The binder covers a patch of loops and one short stretch of strand on its target, a sugar 3,4-ketoisomerase QdtA cupin domain-containing protein. This surface is rich in acidic side chains, which lie alongside an arginine and several hydrophobic and aromatic residues.

Target sequence: MIKPRLINGGIARDHRGSITFNNDLDLTAVKRMYCVHNENTDLRRGWQGHRIEQRWFTAIQGSFKVDLVHLDSFDVKMDYHSSFVLTGDISQTLWIPAGYVSCIKANTLENKLLIFADYKMGEIEDEYRFDLGHFNLF

Starting nanobody (VHH, 116 residues): EVKLVESGGGLVQPGGSLRLSCAASGSTISFIWMGWYRQTPGKQRDLVADISDKGFALYGDSVKGRFTISRDNTKNTVYLQMNSLKPEDTAVYYCYGITRDRSRYWGQGTQVTVSS

Numbering runs sequentially along each chain and follows no antibody scheme. All structures and outcomes here are computed, not measured. Each step makes replacements in the parent, meaning the best binder so far.

## Step 1: Position 33

If Trp33 to Arg is tested, it should come out far behind the parent. In CDR1, the tryptophan lies against target Arg51 and Asp72 and hydrogen bonds to the latter. The variant has no reliable pose. Arginine could pair with the aspartate, but repulsion from Arg51 and loss of the ring plausibly outweigh that.

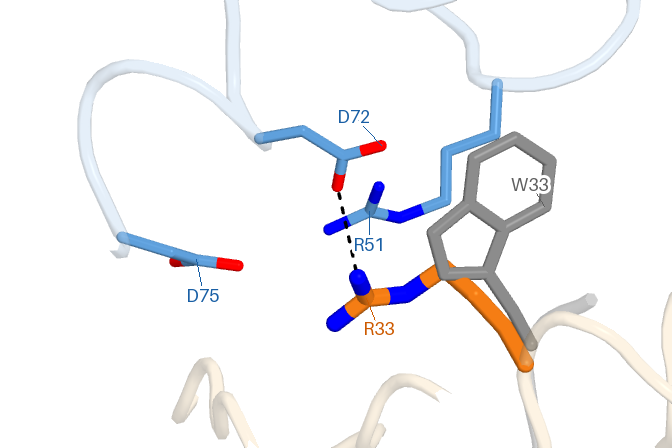
Trp33 to Arg, with the old side chain gray, the new one orange, and target Arg51, Asp72 and Asp75 blue. The close-ups each come from a single predicted structure, whose polar contacts are dashed; the text goes by what most predictions agree on, which may be fewer bonds.

## Step 2: Position 56

Introduced into the parent, Phe56 to Glu produces a predicted loss in binding. This CDR2 ring rests on target Asp72 and Asp75. The variant cannot be placed with confidence, but a carboxylate would probably be repelled by these aspartates.

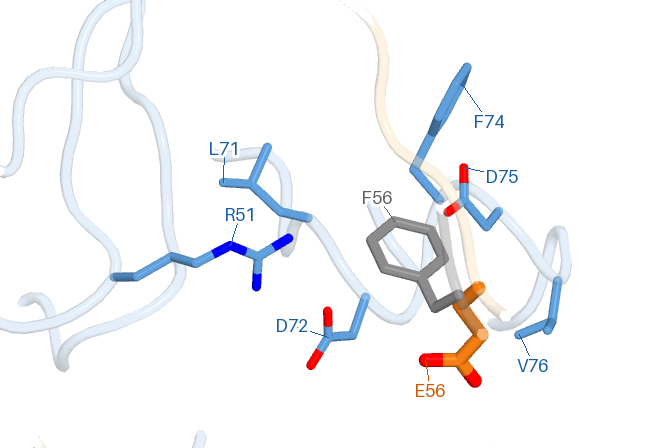
Phe56 to Glu beside target Asp72, Phe74, Asp75 and Val76.

## Step 3: Position 96

For the Tyr96 to His variant, predicted affinity falls sharply. The CDR3 tyrosine hydrogen bonds to target Tyr128. The shorter histidine may fail to reach that partner, although its position is uncertain.

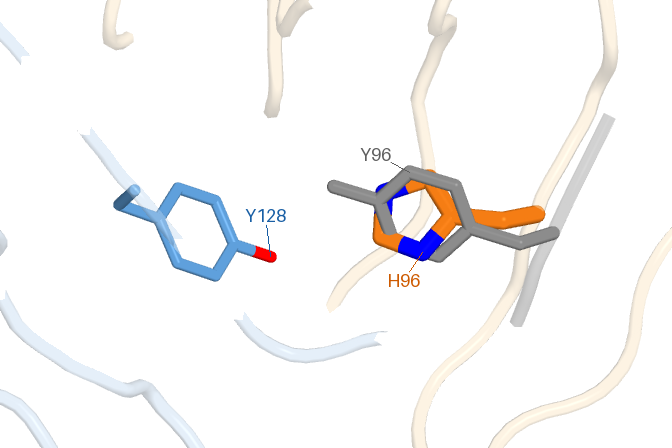
Tyr96 to His beside target Tyr128.

## Step 4: Position 33

Carrying Trp33 to Tyr, the nanobody is predicted to bind more strongly than the parent. Tyrosine preserves the packing on target Arg51 and Asp72 and the hydrogen bond to Asp72, and adds a hydrogen bond to Arg51. Its hydroxyl can both donate and accept, which likely suits these oppositely charged neighbours better than the donor-only NH of tryptophan. This variant becomes the parent.

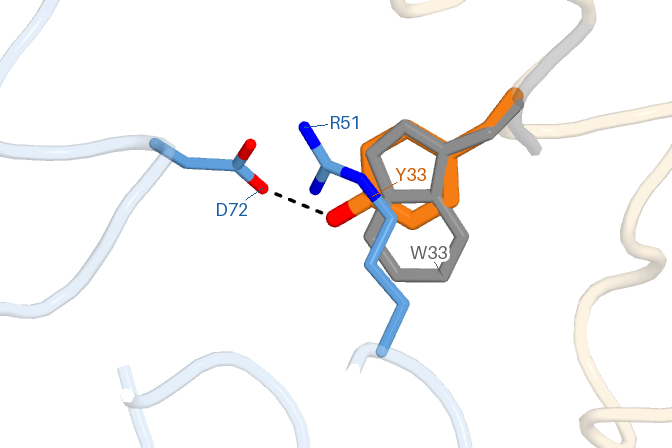
Trp33 to Tyr with target Arg51 and Asp72.

## Step 5: Positions 33, 56 and 58

Checked in silico, Tyr33 to Arg with Phe56 to Leu and Leu58 to Asn looks like a large downgrade. In the parent's CDR2, Phe56 meets target Asp75 and Val76, while Leu58 covers target Leu71, Tyr128 and Phe130. No dependable pose emerges. Arg33 is already unfavorable alone, and polar asparagine may fit the hydrophobic patch poorly.

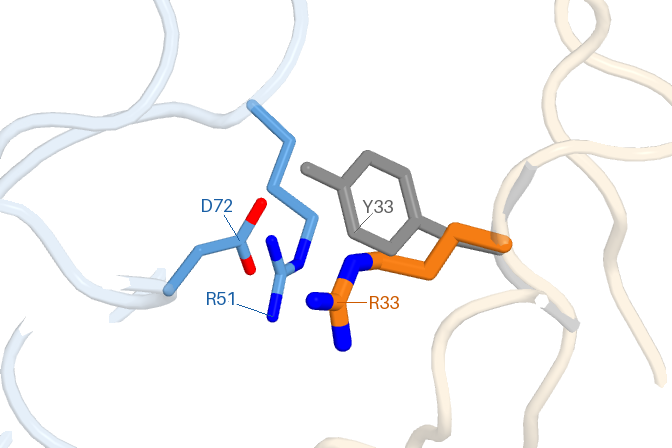
Tyr33 to Arg, overlaid on the parent's pose, near target Arg51 and Asp72.

## Step 6: Positions 54, 56 and 103

For Lys54 to Ser, Phe56 to Lys and Ser103 to Thr together, the computed call is no real difference. Binder positions 54 (CDR2) and 103 (CDR3) make no lasting contact before or after. Lys56 keeps the packing on target Asp75 and Val76 and also reaches Asp72. Elsewhere, the backbone of binder Ala57 gains a hydrogen bond to target Asp75, and binder Asp61 settles against target His134. These added contacts bring no evident benefit, and the parent stays.

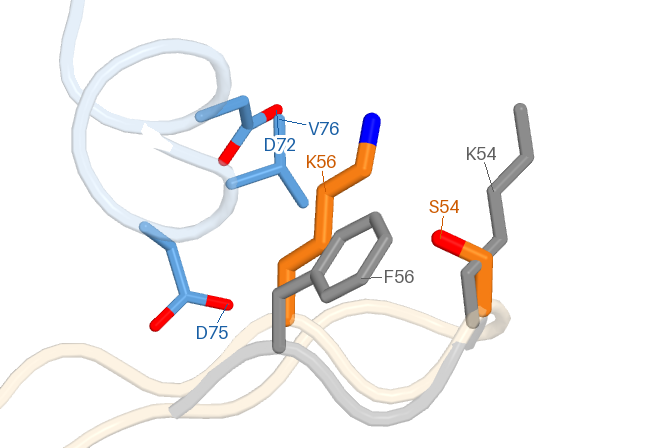
Phe56 to Lys and Lys54 to Ser with target Asp72, Asp75 and Val76.

## Step 7: Position 103

If Ser103 to Thr is tested alone, it should come out about level with the parent. Neither side chain steadily engages the target, so the extra methyl group probably matters little.

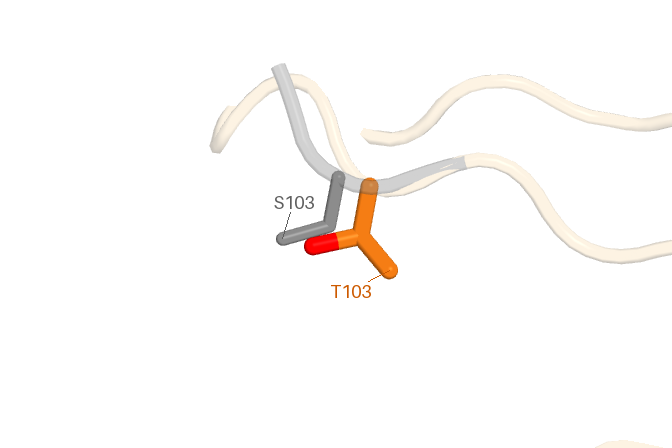
Ser103 to Thr, with no target residue close enough to draw.

## Step 8: Positions 50, 57 and 102

Introduced together, Asp50 to Trp, Ala57 to Tyr and Arg102 to Trp produce a large predicted loss in binding. In CDR2, Asp50 forms a salt bridge with target Arg51 and a hydrogen bond with target Tyr128, while Ala57 only grazes target Asp75. Arg102 in CDR3 lies on target Ile52 and hydrogen bonds to its backbone. The variant's pose is unresolved; bulky rings may crowd the interface while removing polar bonds.

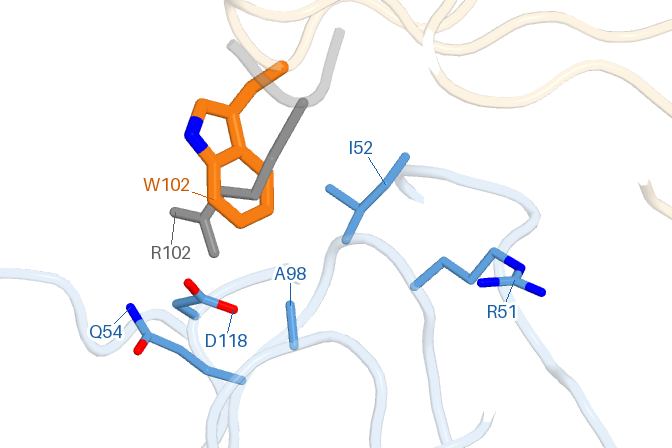
Arg102 to Trp, overlaid on the parent's pose, near target Arg51, Ile52 and Asp118.

## Step 9: Positions 28, 54 and 56

For the variant with Thr28 to Ile, Lys54 to Ser and Phe56 to Lys, predicted affinity rises. Whereas Phe56 rests on target Asp75 and Val76, Lys56 lies along Asp72 and Val76 and hydrogen bonds to the backbone of target Phe74. A flexible, positive side chain plausibly suits this acidic loop.

However, step 6 includes the same replacements at 54 and 56 without a gain, and binder positions 28 (CDR1) and 54 have no stable contact before or after. No single replacement can take the credit, and all three pass into the new parent.

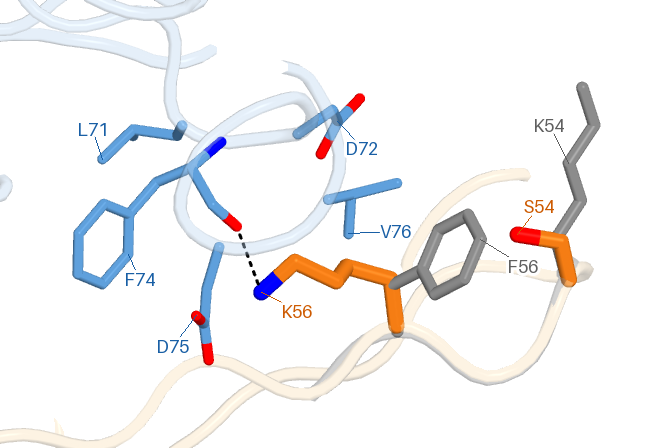
Phe56 to Lys and Lys54 to Ser with target Asp72, Phe74, Asp75 and Val76.

## Step 10: Positions 33, 50 and 98

Carrying Tyr33 to Arg, Asp50 to Gly and Ile98 to Arg, the nanobody is expected to bind far more weakly. All three original residues touch target Arg51, and Ile98 in CDR3 also meets target Ile52. No trustworthy pose results, possibly because Arg51 loses its acidic partner and faces new positive charges.

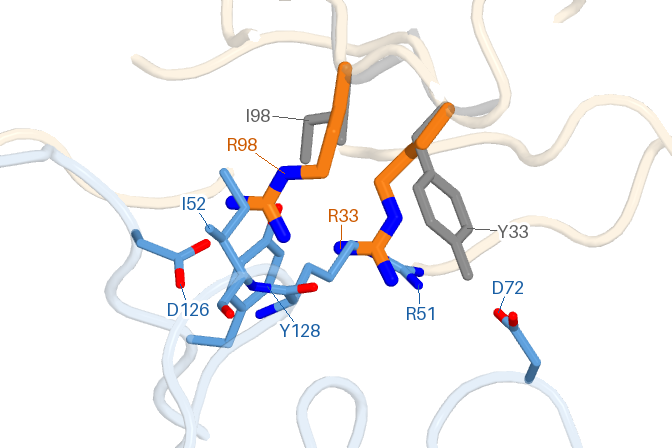
Tyr33 to Arg and Ile98 to Arg, overlaid on the parent's pose, near target Arg51, Ile52 and Asp72.

## Step 11: Positions 30, 32 and 56

In silico, Ser30 to Arg with Ile32 to Tyr and Lys56 to Phe looks like a major downgrade. Phe56 returns to target Asp75 and Val76, giving up the hydrogen bond to the target Phe74 backbone. In CDR1, position 30 still makes no steady contact, and Tyr32 newly brushes target Asp72. The lost bond may contribute, but earlier parents tolerate Phe56, and the contacts do not explain so large a drop.

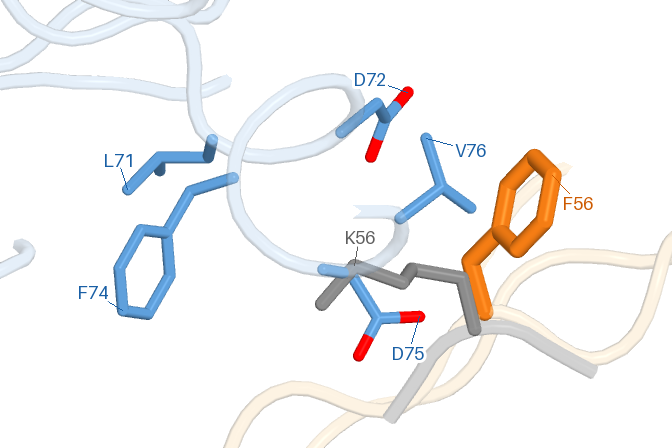
Lys56 to Phe beside target Asp72, Phe74, Asp75 and Val76.

## Step 12: Position 33

For Tyr33 to Lys, the computed call is far worse. The replacement removes the ring and hydroxyl that engage target Arg51 and Asp72, and leaves the pose uncertain. As with arginine, a flexible positive side chain seems a poor neighbour for Arg51.

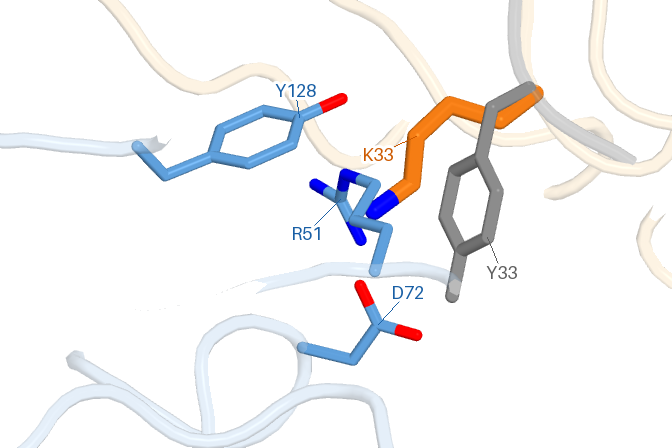
Tyr33 to Lys, overlaid on the parent's pose, near target Arg51, Asp72 and Tyr128.

## Step 13: Positions 58, 98 and 104

If Leu58 to Phe, Ile98 to Val and Arg104 to Val are tested together, they should finish far behind the parent. Arg104 in CDR3 rests on target Ile52, forms a salt bridge with target Asp126, and hydrogen bonds to the target's Tyr128 and Glu125 backbone. A valine side chain cannot supply those polar bonds, and the size changes at 58 and 98 may disturb hydrophobic packing. The variant has no settled pose, and the three effects cannot be separated.

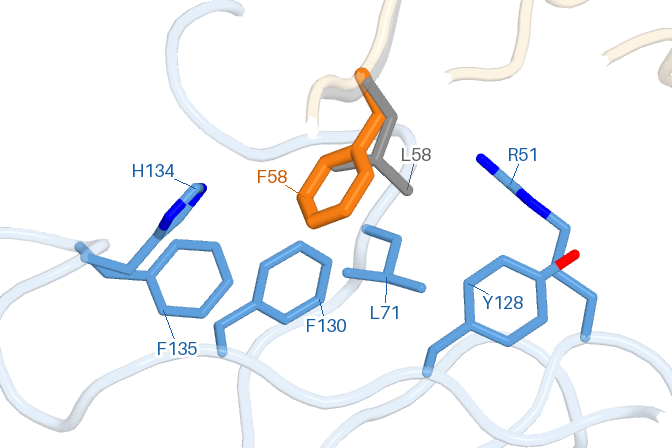
Leu58 to Phe, overlaid on the parent's pose, near target Leu71, Tyr128 and Phe130.

## Step 14: Position 102

Introduced alone, Arg102 to Trp produces a large loss in modelled binding. In this parent, the arginine lies on target Ile52 and hydrogen bonds to the backbone of target Arg51. The variant is not reliably placed; a rigid ring probably cannot reproduce the reach of arginine's slender chain and polar tip.

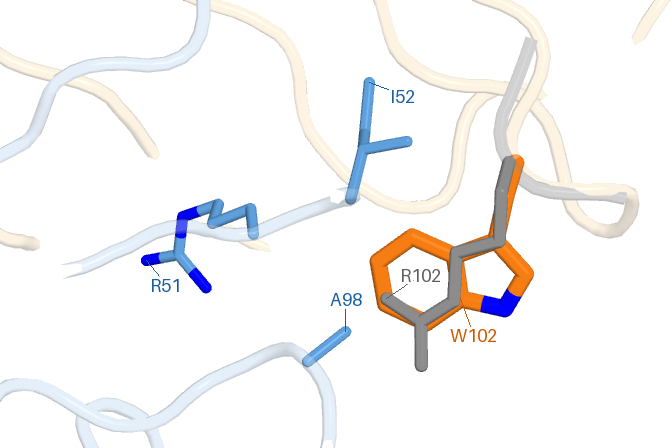
Arg102 to Trp, overlaid on the parent's pose, near target Arg51, Ile52 and Ala98.

## Step 15: Positions 33, 50 and 56

For the variant with Tyr33 to Glu, Asp50 to Pro and Lys56 to Gln, predicted affinity falls steeply. The original residues together hold target Arg51 and the loop around target Asp72, and the new contacts cannot be assigned. Glutamate may repel Asp72, while proline removes a salt bridge and could distort the binder's backbone.

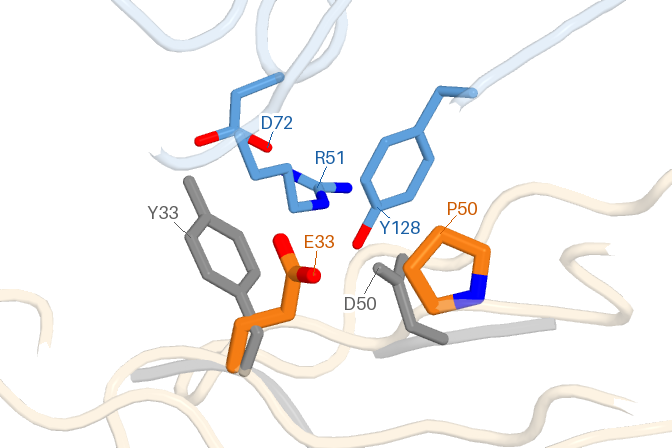
Tyr33 to Glu and Asp50 to Pro, overlaid on the parent's pose, near target Arg51, Asp72 and Tyr128.

## Step 16: Positions 33, 59 and 102

Carrying Tyr33 to Glu, Tyr59 to Phe and Arg102 to Ile, the nanobody is predicted to be a much weaker binder. Tyr59 in CDR2 only skims target Phe130 and His134. Loss of the bonds from binder Tyr33 and Arg102 to target Arg51 therefore seems the likelier cause, though no clear pose confirms it.

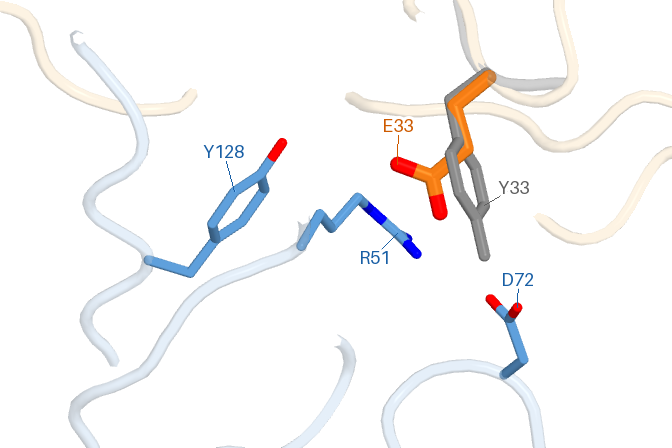
Tyr33 to Glu, overlaid on the parent's pose, near target Arg51, Asp72 and Tyr128.

## Step 17: Positions 33, 96 and 102

Checked computationally, Tyr33 to Ile with Tyr96 to Phe and Arg102 to His looks like a severe downgrade. The first two replacements remove hydroxyls that bond to target Arg51, Asp72 and Tyr128, and histidine may be too short to reach the Arg51 backbone. The pose is doubtful, and any of the three could contribute.

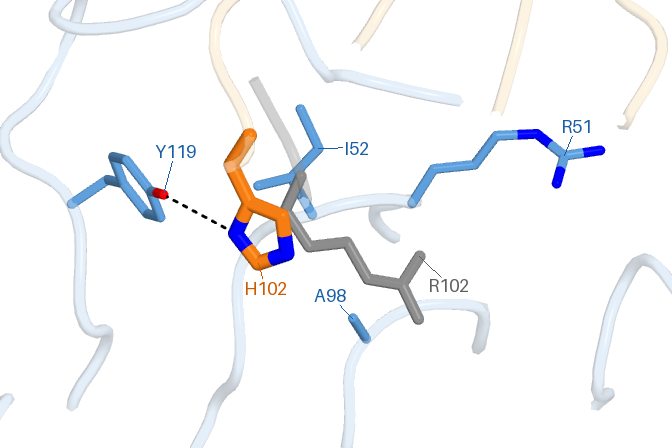
Arg102 to His beside target Arg51, Ile52, Ala98 and Tyr119.

## Step 18: Position 102

For Arg102 to Glu, the predicted call is far worse. Unlike arginine, a carboxylate cannot donate a hydrogen bond to the backbone of target Arg51, and it brings negative charge to an acidic surface. Either could explain the result, although the variant yields no convincing pose.

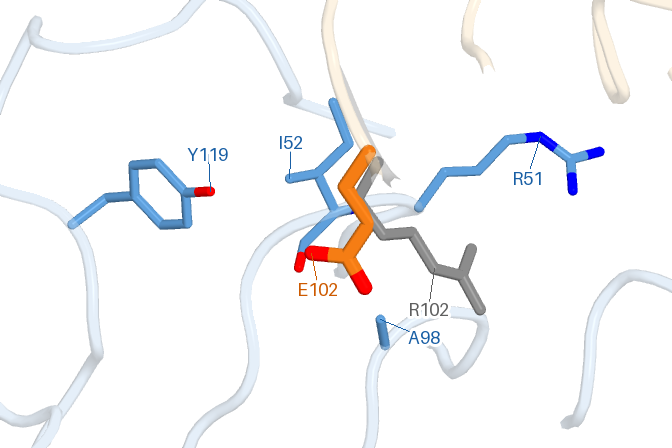
Arg102 to Glu, overlaid on the parent's pose, near target Arg51, Ile52 and Tyr119.

## The final design and what the target favors

The best design overall comes from step 9 and carries Thr28 to Ile, Trp33 to Tyr, Lys54 to Ser and Phe56 to Lys. It is predicted to bind far better than the starting nanobody, with moderate confidence in the modelled interface.

Final sequence: EVKLVESGGGLVQPGGSLRLSCAASGSIISFIYMGWYRQTPGKQRDLVADISDSGKALYGDSVKGRFTISRDNTKNTVYLQMNSLKPEDTAVYYCYGITRDRSRYWGQGTQVTVSS

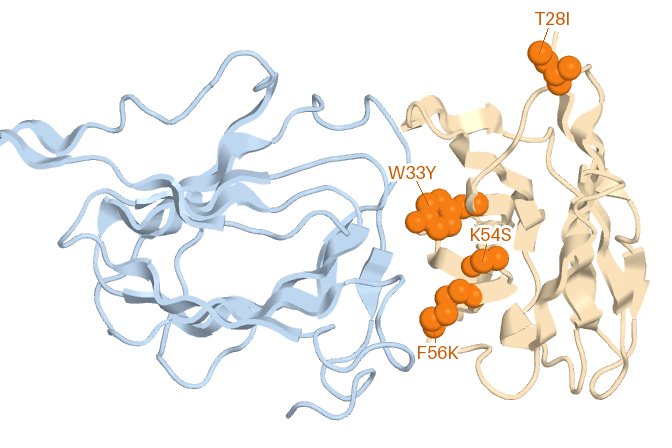
The final complex, with the target pale blue, the binder pale orange and the side chains that differ from the start as orange spheres.

Around target Arg51, the predictions favor a binder with an aromatic ring at 33, preferably tyrosine, and arginine at 102 to reach the backbone. They also favor Tyr96 as the hydrogen bond partner of target Tyr128. Lysine at 56 appears to suit the target's acidic loop, although its gain comes only in combination.

The models further support keeping binder Asp50 and Arg104 for their salt bridges, and Leu58 and Ile98 for hydrophobic packing, though none is varied alone. Framework residues Tyr37, Arg45, Leu47, Asp61 and Trp106 contact the target between Glu125 and His134 and remain untested.

The predictions disfavor arginine or lysine at binder position 33, glutamate at 56, histidine at 96, and tryptophan or glutamate at 102. Although the site is mostly acidic, they favor matching each charge to its immediate neighbours, above all target Arg51.